Client: What surface does the binder cover on this target, the propanediol dehydratase reactivation protein from Enterobacteriaceae?

Consultant: One helix, along with nearby loops and strand residues. The structures and binding effects we discuss are all computational predictions, not measurements.

Client: The target sequence is: MESNHNLPAIVITTLGCHISEWQHVLLGIEEEGIPWVVQEQEAGEVIYQAWLAASRSPLLVGIACDREKLIVHYKNLPHQRRFLR

The starting antibody Fv is: VH: DVQLQESGPSLVKPSQTLSLTCSVTGDSVASDGWSWIRKFPGNRLEYMGYVIFYDLTKYNPSLKSRISITRDTSKNQYYLDLNSVTTEDTATYYCANFAFDYWGQGTLVTVSA VL: DIVLTQSPATLSVTPGNSVSLSCRASQSVYKNLHWYQQKSHESPRLLIKFASTLESGIPSRFSGSGSGTDFTLSINSVETEDFGMYFCQQVNSFPFTFGGGTKLEIK

Structure prediction before any mutation:
């Protein structure tokens, strides 16, 4: 993925799934007008990948998902939010 | 500016538990993930494990059940306990955050009878 | 575990010349690879994150490239303060393994 890391964007890492499988969660992000970029991977541990995505995001918000769950991480907060499919 | 500082004993006897503290200033331990890494003689680096919010941890399988990483948000510190050490655990131990942009100075721990 | 193989083990260079250091992963790590410099008696210093992003405060003579399994750290016009050890680390899959290092030394 080629992205300008200076652009204010949420980073979303997909782990063996397509982003469209989570469109119902992503509609809230779209309603806020917040840009996001997708990084596709075949595998990974979803909690860590959400932390990692936040560290790559200028907005300090990272998301990771697999086929079963989606994790939102806010770098400035001590928790993650989990969504089940 | 974030700073990390390792502290603990420099000499530990075989079969004992190695206990180290990482003190964090300039940021809250609660707001990031925190790592322990060690460097053996001969320049081999090993990622040992991490702790994140809600005390969720993940440990390198090479360390099996010998390792425990904990944190104390009221003291702004996190800790390494490594049980049943042998001379093969002699290394310089580093603390670092998840982004790996902040590292402690490292502390050499020698395991010797 | 993902094995990272760094080459060469030692690289001798005259200051002013340019060099490239290699890191090869045993399976794809995408762009989830970091480069570090470590001088004697110091902690590792992050140089390049995510294969190609220069860390804040690192001189622009350092650059990184690659994705998947083959990665390169380049130093344009090596300066005397650049001598020391260089390590790569993958942050794709736990445990986050390191390469064996390349020693950059004065020729």
């Amino acid at each position: 993925m080629e992205s300008n890391h200076n652009l204010p964007a949420i980073v979303i890492t997909t782990l063996g799934c397509h982003i469209s499988e989570w469109q119902h969660v992503l509609l809230g992000i779209e309603e806020e007008g917040i840009p996001w970029v997708v990084q596709e991977q075949e595998a990974g541990e979803v909690i860590y990948q959400a932390w990692l995505a936040a560290s790559r995001s200028p907005l300090l918000v990272g998301i990771a998902c697999d086929r079963e769950k989606l994790i939102v991480h806010y770098k400035n907060l001590p928790h993650q939010r989990r969504f089940l499919r | 500016d974030v700073q990390l500082q390792e502290s603990g004993p420099s000499l530990v006897k075989p079969s004992q538990t190695l206990s180290l503290t990482c003190s964090v200033t300039g940021d809250s331990v609660a707001s990031d993930g925190w790592s322990w890494i060690r460097k053996f003689p001969g320049n081999r680096l090993e990622y040992m494990g991490y702790v994140i919010f809600y005390d969720l941890t993940k440990y390198n399988p090479s360390l099996k059940s010998r390792i425990s990483i904990t944190r104390d948000t009221s003291k702004n510190q996190y800790y390494l306990d490594l049980n049943s050490v042998t001379t093969e655990d002699t290394a310089t131990y580093y603390c670092a955050n998840f982004a790996f942009d902040y590292w402690g100075q490292g502390t050499l721990v020698t395991v010797s009878a | 575990d993902i094995v990272l193989t760094q080459s060469p083990a030692t690289l001798s260079v005259t200051p002013g010349n340019s060099v490239s250091l290699s890191c090869r992963a045993s399976q794809s790590v995408y762009k989830n690879l970091h480069w570090y410099q470590q001088k004697s008696h110091e902690s590792p210093r992050l140089l390049i994150k995510f294969a190609s992003t220069l860390e804040s405060g690192i001189p622009s003579r350092f650059s990184g490239s690659g994705s998947g399994t083959d990665f390169t750290l380049s130093i344009n016009s090596v300066e005397t303060e650049d001598f020391g050890m260089y390590f790569c680390q993958q942050v794709n899959s736990f445990p986050f393994t390191f390469g064996g290092g390349t020693k950059l030394e004065i020729k």

Numbering is sequential along each chain. What does light-chain F96→I do in the first round?

Consultant: The start has no reliable pose, so the contacts of F96 are unknown. The mutant ranks higher and becomes the template, the best design so far, on which further mutations are made. I96 only grazes target Y48, which hardly explains the gain.

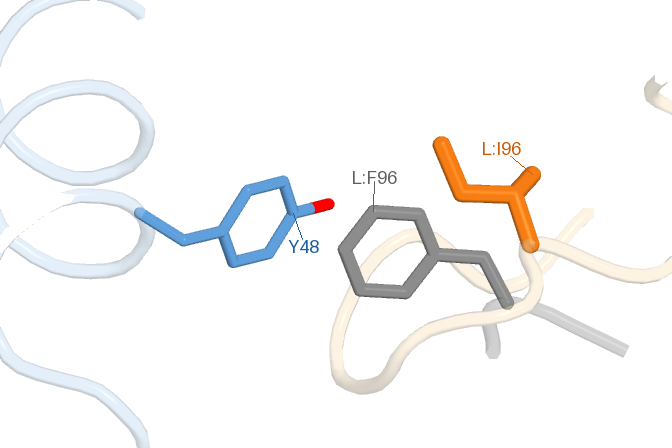
Light-chain F96→I beside target Y48, with the old side chain gray, the new one orange and the target blue. Only one of the repeated predictions is pictured each time, with dashes for its possible hydrogen bonds; the text goes by what most predictions agree on, which may be fewer bonds.

Client: And heavy-chain L56→E/A99→I with light-chain I96→W?

Consultant: L56 has no stable contact, A99 brushes target S55 and K75, and I96 grazes Y48. The set is predicted to stabilize the complex and is kept. The pose shifts: E56 forms a salt bridge with target R82, I99 packs against Y48, W51 and L52, and W96 against E45 and Y48. Heavy-chain F98 and F100 gain contacts with the helix, while light-chain contacts with target Q41 are lost. Covering the helix's hydrophobic face probably helps, though no single mutation can take the credit.

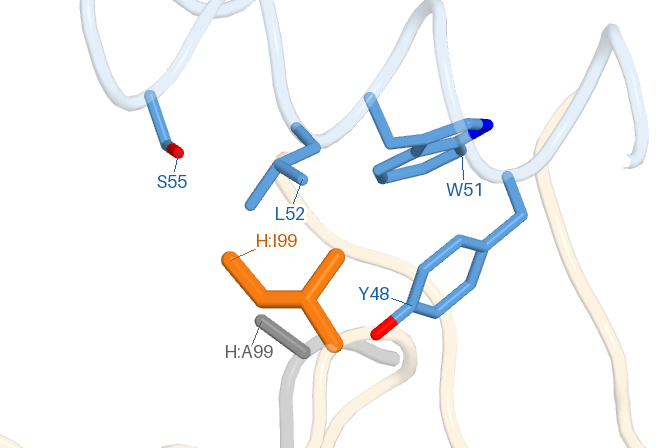
Heavy-chain A99→I near target Y48, W51, L52 and S55, with the old binder overlaid on the new pose.

Client: What about heavy-chain F53→L/E56→G/F100→V?

Consultant: F53 lies against target W51, H73 and P78 through Q80, E56 pairs with R82, and F100 rests on Y48. The variant is a poorer predicted binder, so the template stays. L53 keeps only P78, while G56 and V100 make no lasting contact. The smaller side chains seem to give up both packing and a charge pair.

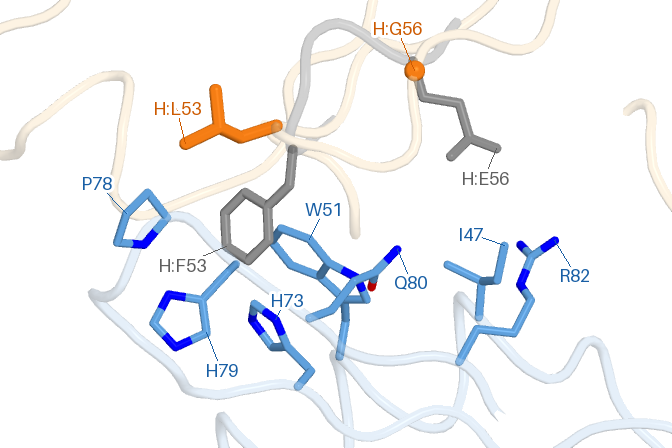
Heavy-chain F53→L/E56→G near target W51, H73, P78 and R82.

Client: Suppose we take heavy-chain D27→E/D32→T/F98→G with light-chain Y30→F.

Consultant: D27 has no regular partner, D32 forms a salt bridge with target K75, F98 packs against I47, Y48 and W51, and Y30 against E42 and A43. This ranks far lower, with no trustworthy pose, and is dropped. Removing the F98 ring could leave a hole over the helix, but the other mutations may contribute.

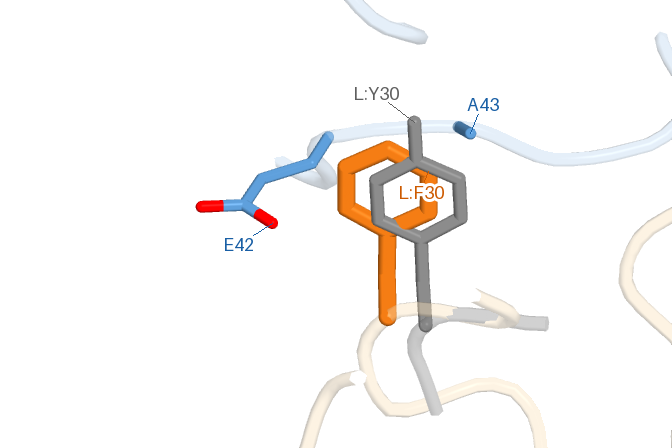
Light-chain Y30→F beside target E42 and A43.

Client: How does heavy-chain S31→K/F53→Y/E56→D fare with light-chain V91→M?

Consultant: S31 skims target K75 and P78, F53 covers W51 and the region around H79, E56 pairs with R82, and V91 touches Y48. The combination is predicted to be deleterious and is set aside. Y53 adds hydrogen bonds to target H73, Q80 and the H79 backbone, and K31 stays peripheral, but the shorter D56 misses R82. M91 still meets Y48, yet heavy-chain F100 and light-chain H34 lose it. Those losses may outweigh the new bonds.

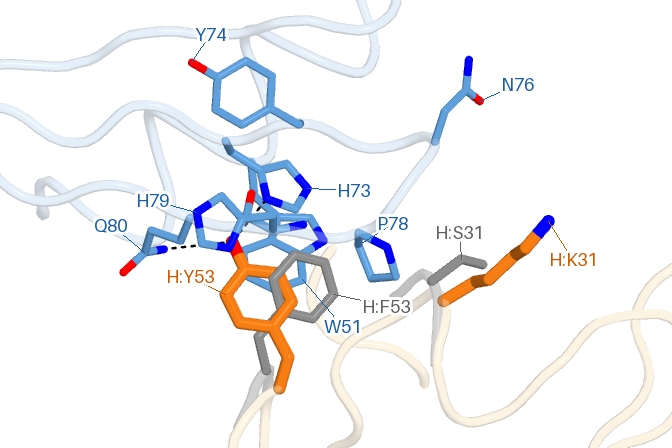
Heavy-chain S31→K/F53→Y near target H73, N76, H79 and Q80.

Client: And heavy-chain F53→V/E56→I/F98→L?

Consultant: F53 and F98 both press on target W51, among other residues, and E56 holds R82. The prediction is a much poorer binder without a dependable pose, so the template stands. Losing both rings and the acid at once plausibly removes too much support.

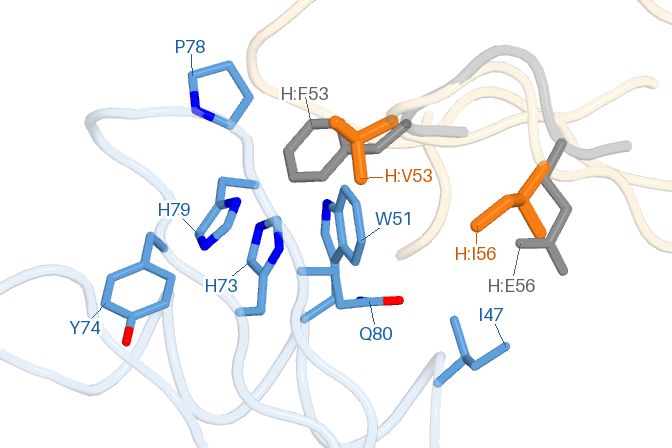
Heavy-chain F53→V/E56→I near target W51, H73 and H79.

Client: What does light-chain N92→L do alone?

Consultant: N92 lightly contacts target A43, G44 and E45. The mutation is predicted to be about neutral and is not adopted. L92 packs against A43 and G44, but these tiny residues probably offer little surface to bury.

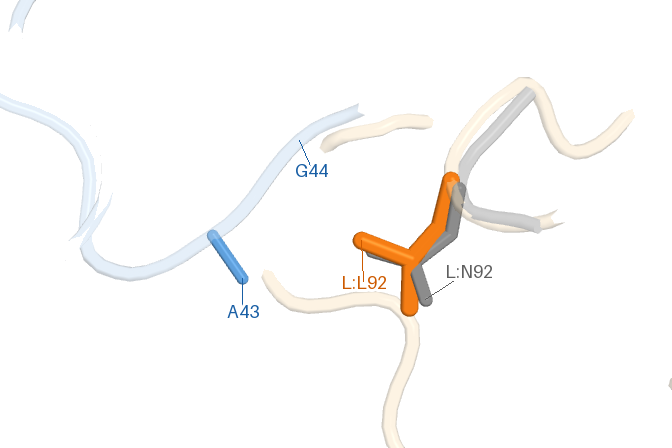
Light-chain N92→L beside target A43 and G44.

Client: Now take heavy-chain Y50→K/F53→Y/Y54→H with light-chain F50→H.

Consultant: Heavy-chain Y50 grazes target I47, F53 spans W51 and the H79 region, and Y54 hydrogen-bonds to H79 and the Q80 backbone. Light-chain F50 covers Y48 and L52. The variant ranks lower and is discarded. Heavy-chain K50 only skims target E45, Y53 bonds to H73 but leaves P78, and H54 loses steady contact. Light-chain H50 trades the helix for Q41. The lost bonds and hydrophobic cover are likely costs.

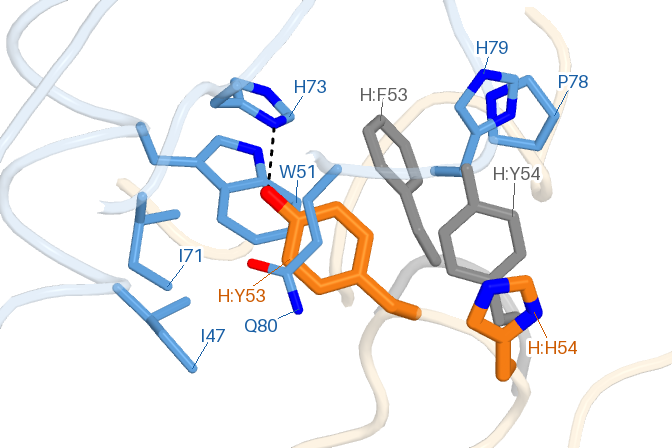
Heavy-chain F53→Y/Y54→H near target H73, H79 and Q80.

Client: What happens with heavy-chain D32→N/F53→M/K58→R and light-chain F94→S?

Consultant: D32 pairs with target K75 and F53 makes its broad contact, while K58 and F94 have no consistent partners. Together they give a better predicted binder, the new template. Target E45 gains a salt bridge from R58 and hydrogen bonds from S94 and light-chain W96. Flexible M53 keeps its packing except on H73, and heavy-chain S31 settles against target N76 and L77. The polar network around E45 may more than repay the lost K75 bridge and the lost bond from heavy-chain Y54 to H79.

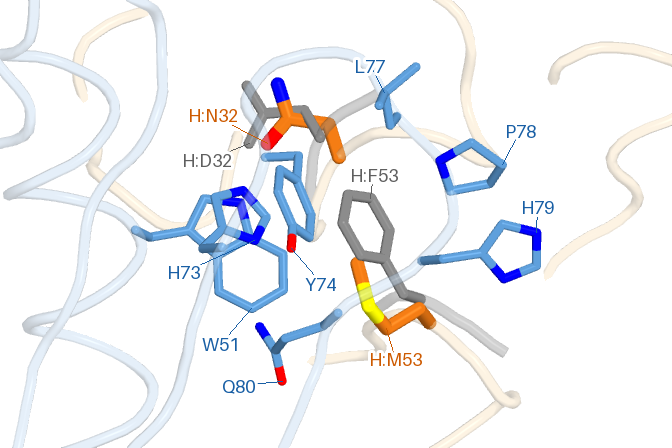
Heavy-chain D32→N/F53→M near target W51, H73, P78 and H79.

Client: And heavy-chain R58→K/D101→E with light-chain N92→L?

Consultant: R58 pairs with target E45, D101 has no steady contact, and N92 brushes A43 through E45. This round is predicted to be beneficial, and the mutations carry forward. K58 preserves the salt bridge, the longer E101 just reaches target S55 and K75, and L92 rests on A43. Heavy-chain I99 gains packing on Y48, and light-chain F50 on Q41. Since N92→L made little difference earlier, the gain may lie in the other mutations or the combination.

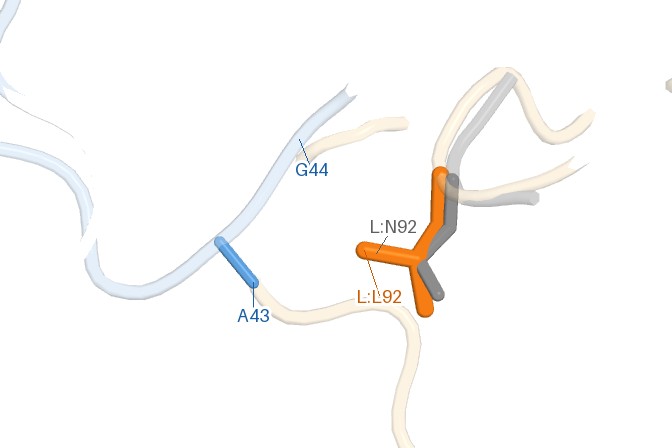
Light-chain N92→L next to target A43 and G44.

Client: What about heavy-chain G33→E/I52→N with light-chain V91→P?

Consultant: G33 sits at the edge of target W51, I52 packs against it, and V91 against Y48. These mutations are predicted to destabilize the complex severely and are rejected. No credible pose emerges. Polar groups may suit the W51 ring badly, and proline could distort the light-chain loop.

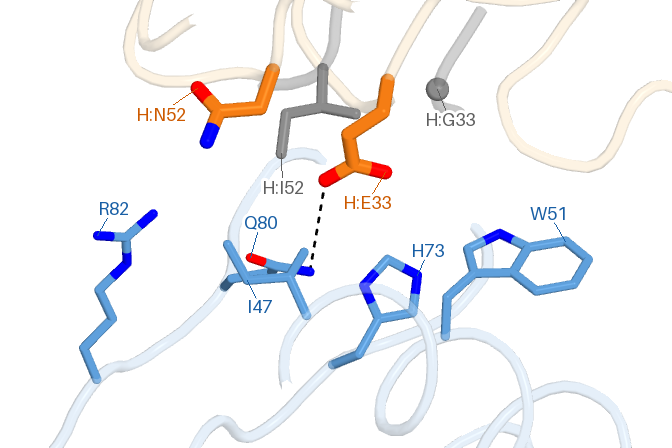
Heavy-chain G33→E/I52→N near target I47, W51 and H73.

Client: Consider heavy-chain F98→T/F100→D with light-chain F50→L.

Consultant: F98 covers target I47, Y48 and W51, F100 meets Y48, and F50 now touches Q41, Q49 and L52. The result ranks below the template, which remains. T98 loses I47, D100 makes no stable contact, and L50 keeps only L52. Heavy-chain E101 gains a bridge to target K75 and heavy-chain N32 adds hydrogen bonds, but heavy-chain K58 loses E45. The polar gains apparently cannot make up for that and the thinner cover on the helix.

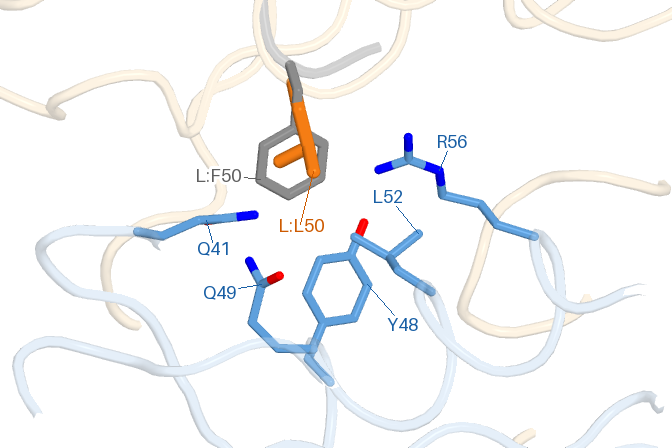
Light-chain F50→L near target Q41, Q49 and L52.

Client: And heavy-chain Y54→F/F98→L with light-chain Y30→E/N32→Y?

Consultant: Y54 touches target H79 and bonds to the Q80 backbone, and F98 lies on the helix. Y30 covers E42 and A43, while N32 bonds to Q49 and the A43 backbone. This is a far poorer predicted binder, with no reliable pose, and is not kept. Possible causes include lost hydrogen bonds, an acid placed beside target E42, and the missing F98 ring.

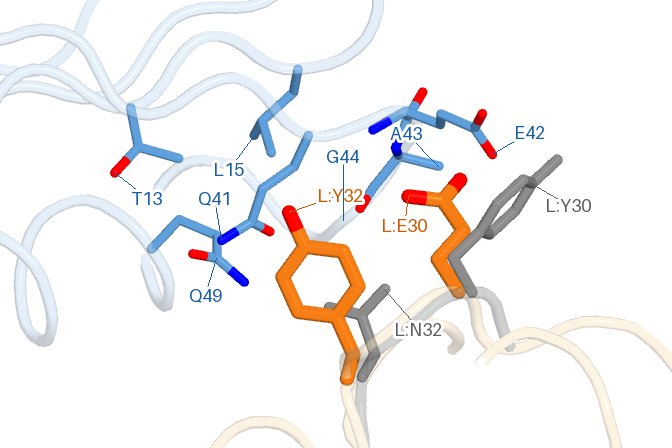
Light-chain Y30→E/N32→Y, overlaid on the template's pose, near target E42, A43 and Q49.

Client: What does light-chain F50→M do alone?

Consultant: F50 packs against target Q41, Q49 and L52. The mutant ranks higher and becomes the template. M50 keeps only L52, and heavy-chain E101 forms a salt bridge with target K75. Dropping the ring may let the interface settle, but the same contacts appeared with leucine in a lower-ranking combination, so they may not fully explain the gain.

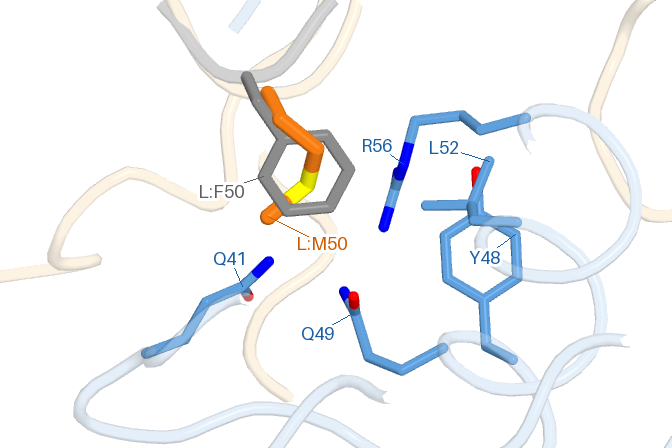
Light-chain F50→M near target Q41, Q49 and L52.

Client: And light-chain S93→R?

Consultant: S93 makes glancing contact with target E45. Predicted binding is essentially unchanged, and so is the template. R93 also merely skims E45, suggesting that a nearby opposite charge adds little without the geometry for a salt bridge.

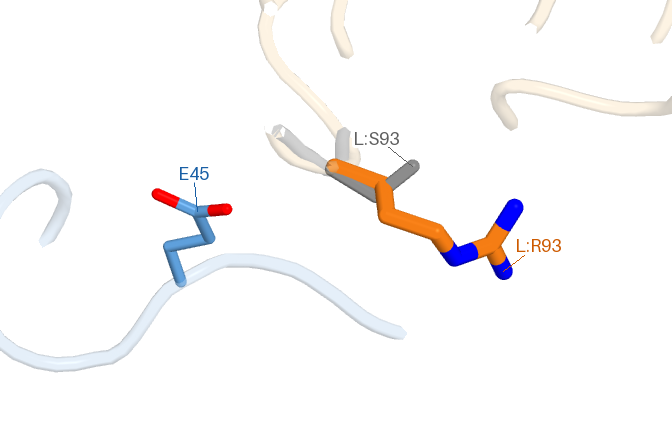
Light-chain S93→R beside target E45.

Client: What about heavy-chain I52→W with light-chain Y30→M/S94→H?

Consultant: I52 rests on target W51, Y30 on E42 and A43, and S94 bonds to E45 through both side chain and backbone. The set is predicted to be strongly deleterious and is dropped. W52 also reaches target I47, H73 and Q80, M30 adds Q41, and H94 still bonds to E45. However, the backbone bond at position 94 goes, heavy-chain M53 loses W51, and heavy-chain K58 loses E45. The added bulk may displace better contacts.

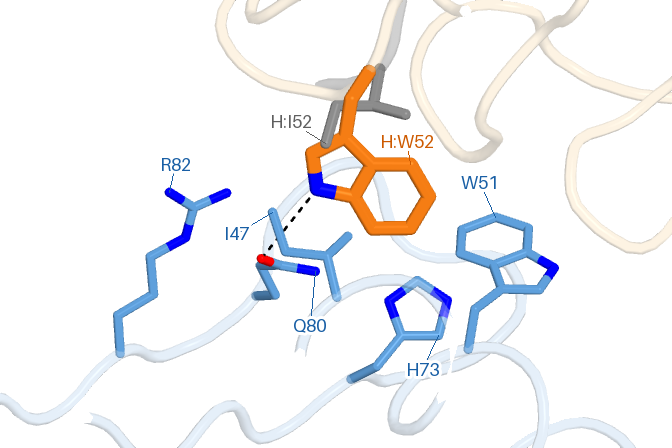
Heavy-chain I52→W near target I47, W51, H73 and Q80.

Client: Which design is best overall?

Consultant: The template produced by light-chain F50→M, which ranks far above the start and has a confidently predicted interface. It carries heavy-chain D32→N/F53→M/L56→E/A99→I/D101→E and light-chain F50→M/N92→L/F94→S/F96→W.

Its sequence is: VH: DVQLQESGPSLVKPSQTLSLTCSVTGDSVASNGWSWIRKFPGNRLEYMGYVIMYDETKYNPSLKSRISITRDTSKNQYYLDLNSVTTEDTATYYCANFIFEYWGQGTLVTVSA VL: DIVLTQSPATLSVTPGNSVSLSCRASQSVYKNLHWYQQKSHESPRLLIKMASTLESGIPSRFSGSGSGTDFTLSINSVETEDFGMYFCQQVLSSPWTFGGGTKLEIK

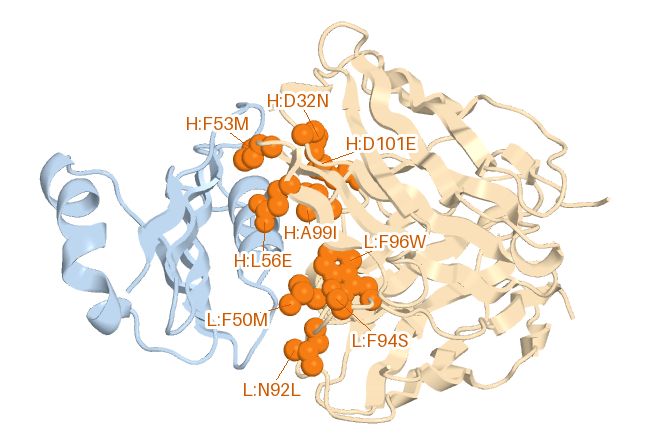
The whole final complex, with the target pale blue, the binder pale orange and side chains that differ from the start as orange spheres.

Client: So what does this target want from a binder?

Consultant: The predictions favor hydrophobic cover over target I47, Y48, W51 and L52. Heavy-chain F98, F100 and light-chain W96 supply rings, while heavy-chain I52, M53 and I99 and light-chain M50 and V91 supply nonaromatic packing.

Around that core they favor well-placed charges: heavy-chain E56 for target R82, E101 for K75, and a basic residue at 58 for E45, which also takes hydrogen bonds from light-chain S94 and W96. Further hydrogen bonds come from heavy-chain S31 and Y54 to the target's N76 and Q80 backbones, and from light-chain N32 and H34 to Q49 and Y48.

They disfavor shrinking heavy-chain F98 or F100, removing or shortening the acid at heavy-chain 56, and putting polar or bulky residues at heavy-chain 52, although each of these appears only alongside other mutations. Extra contacts seem worth little when they cost the packing on the helix or the salt bridges around it.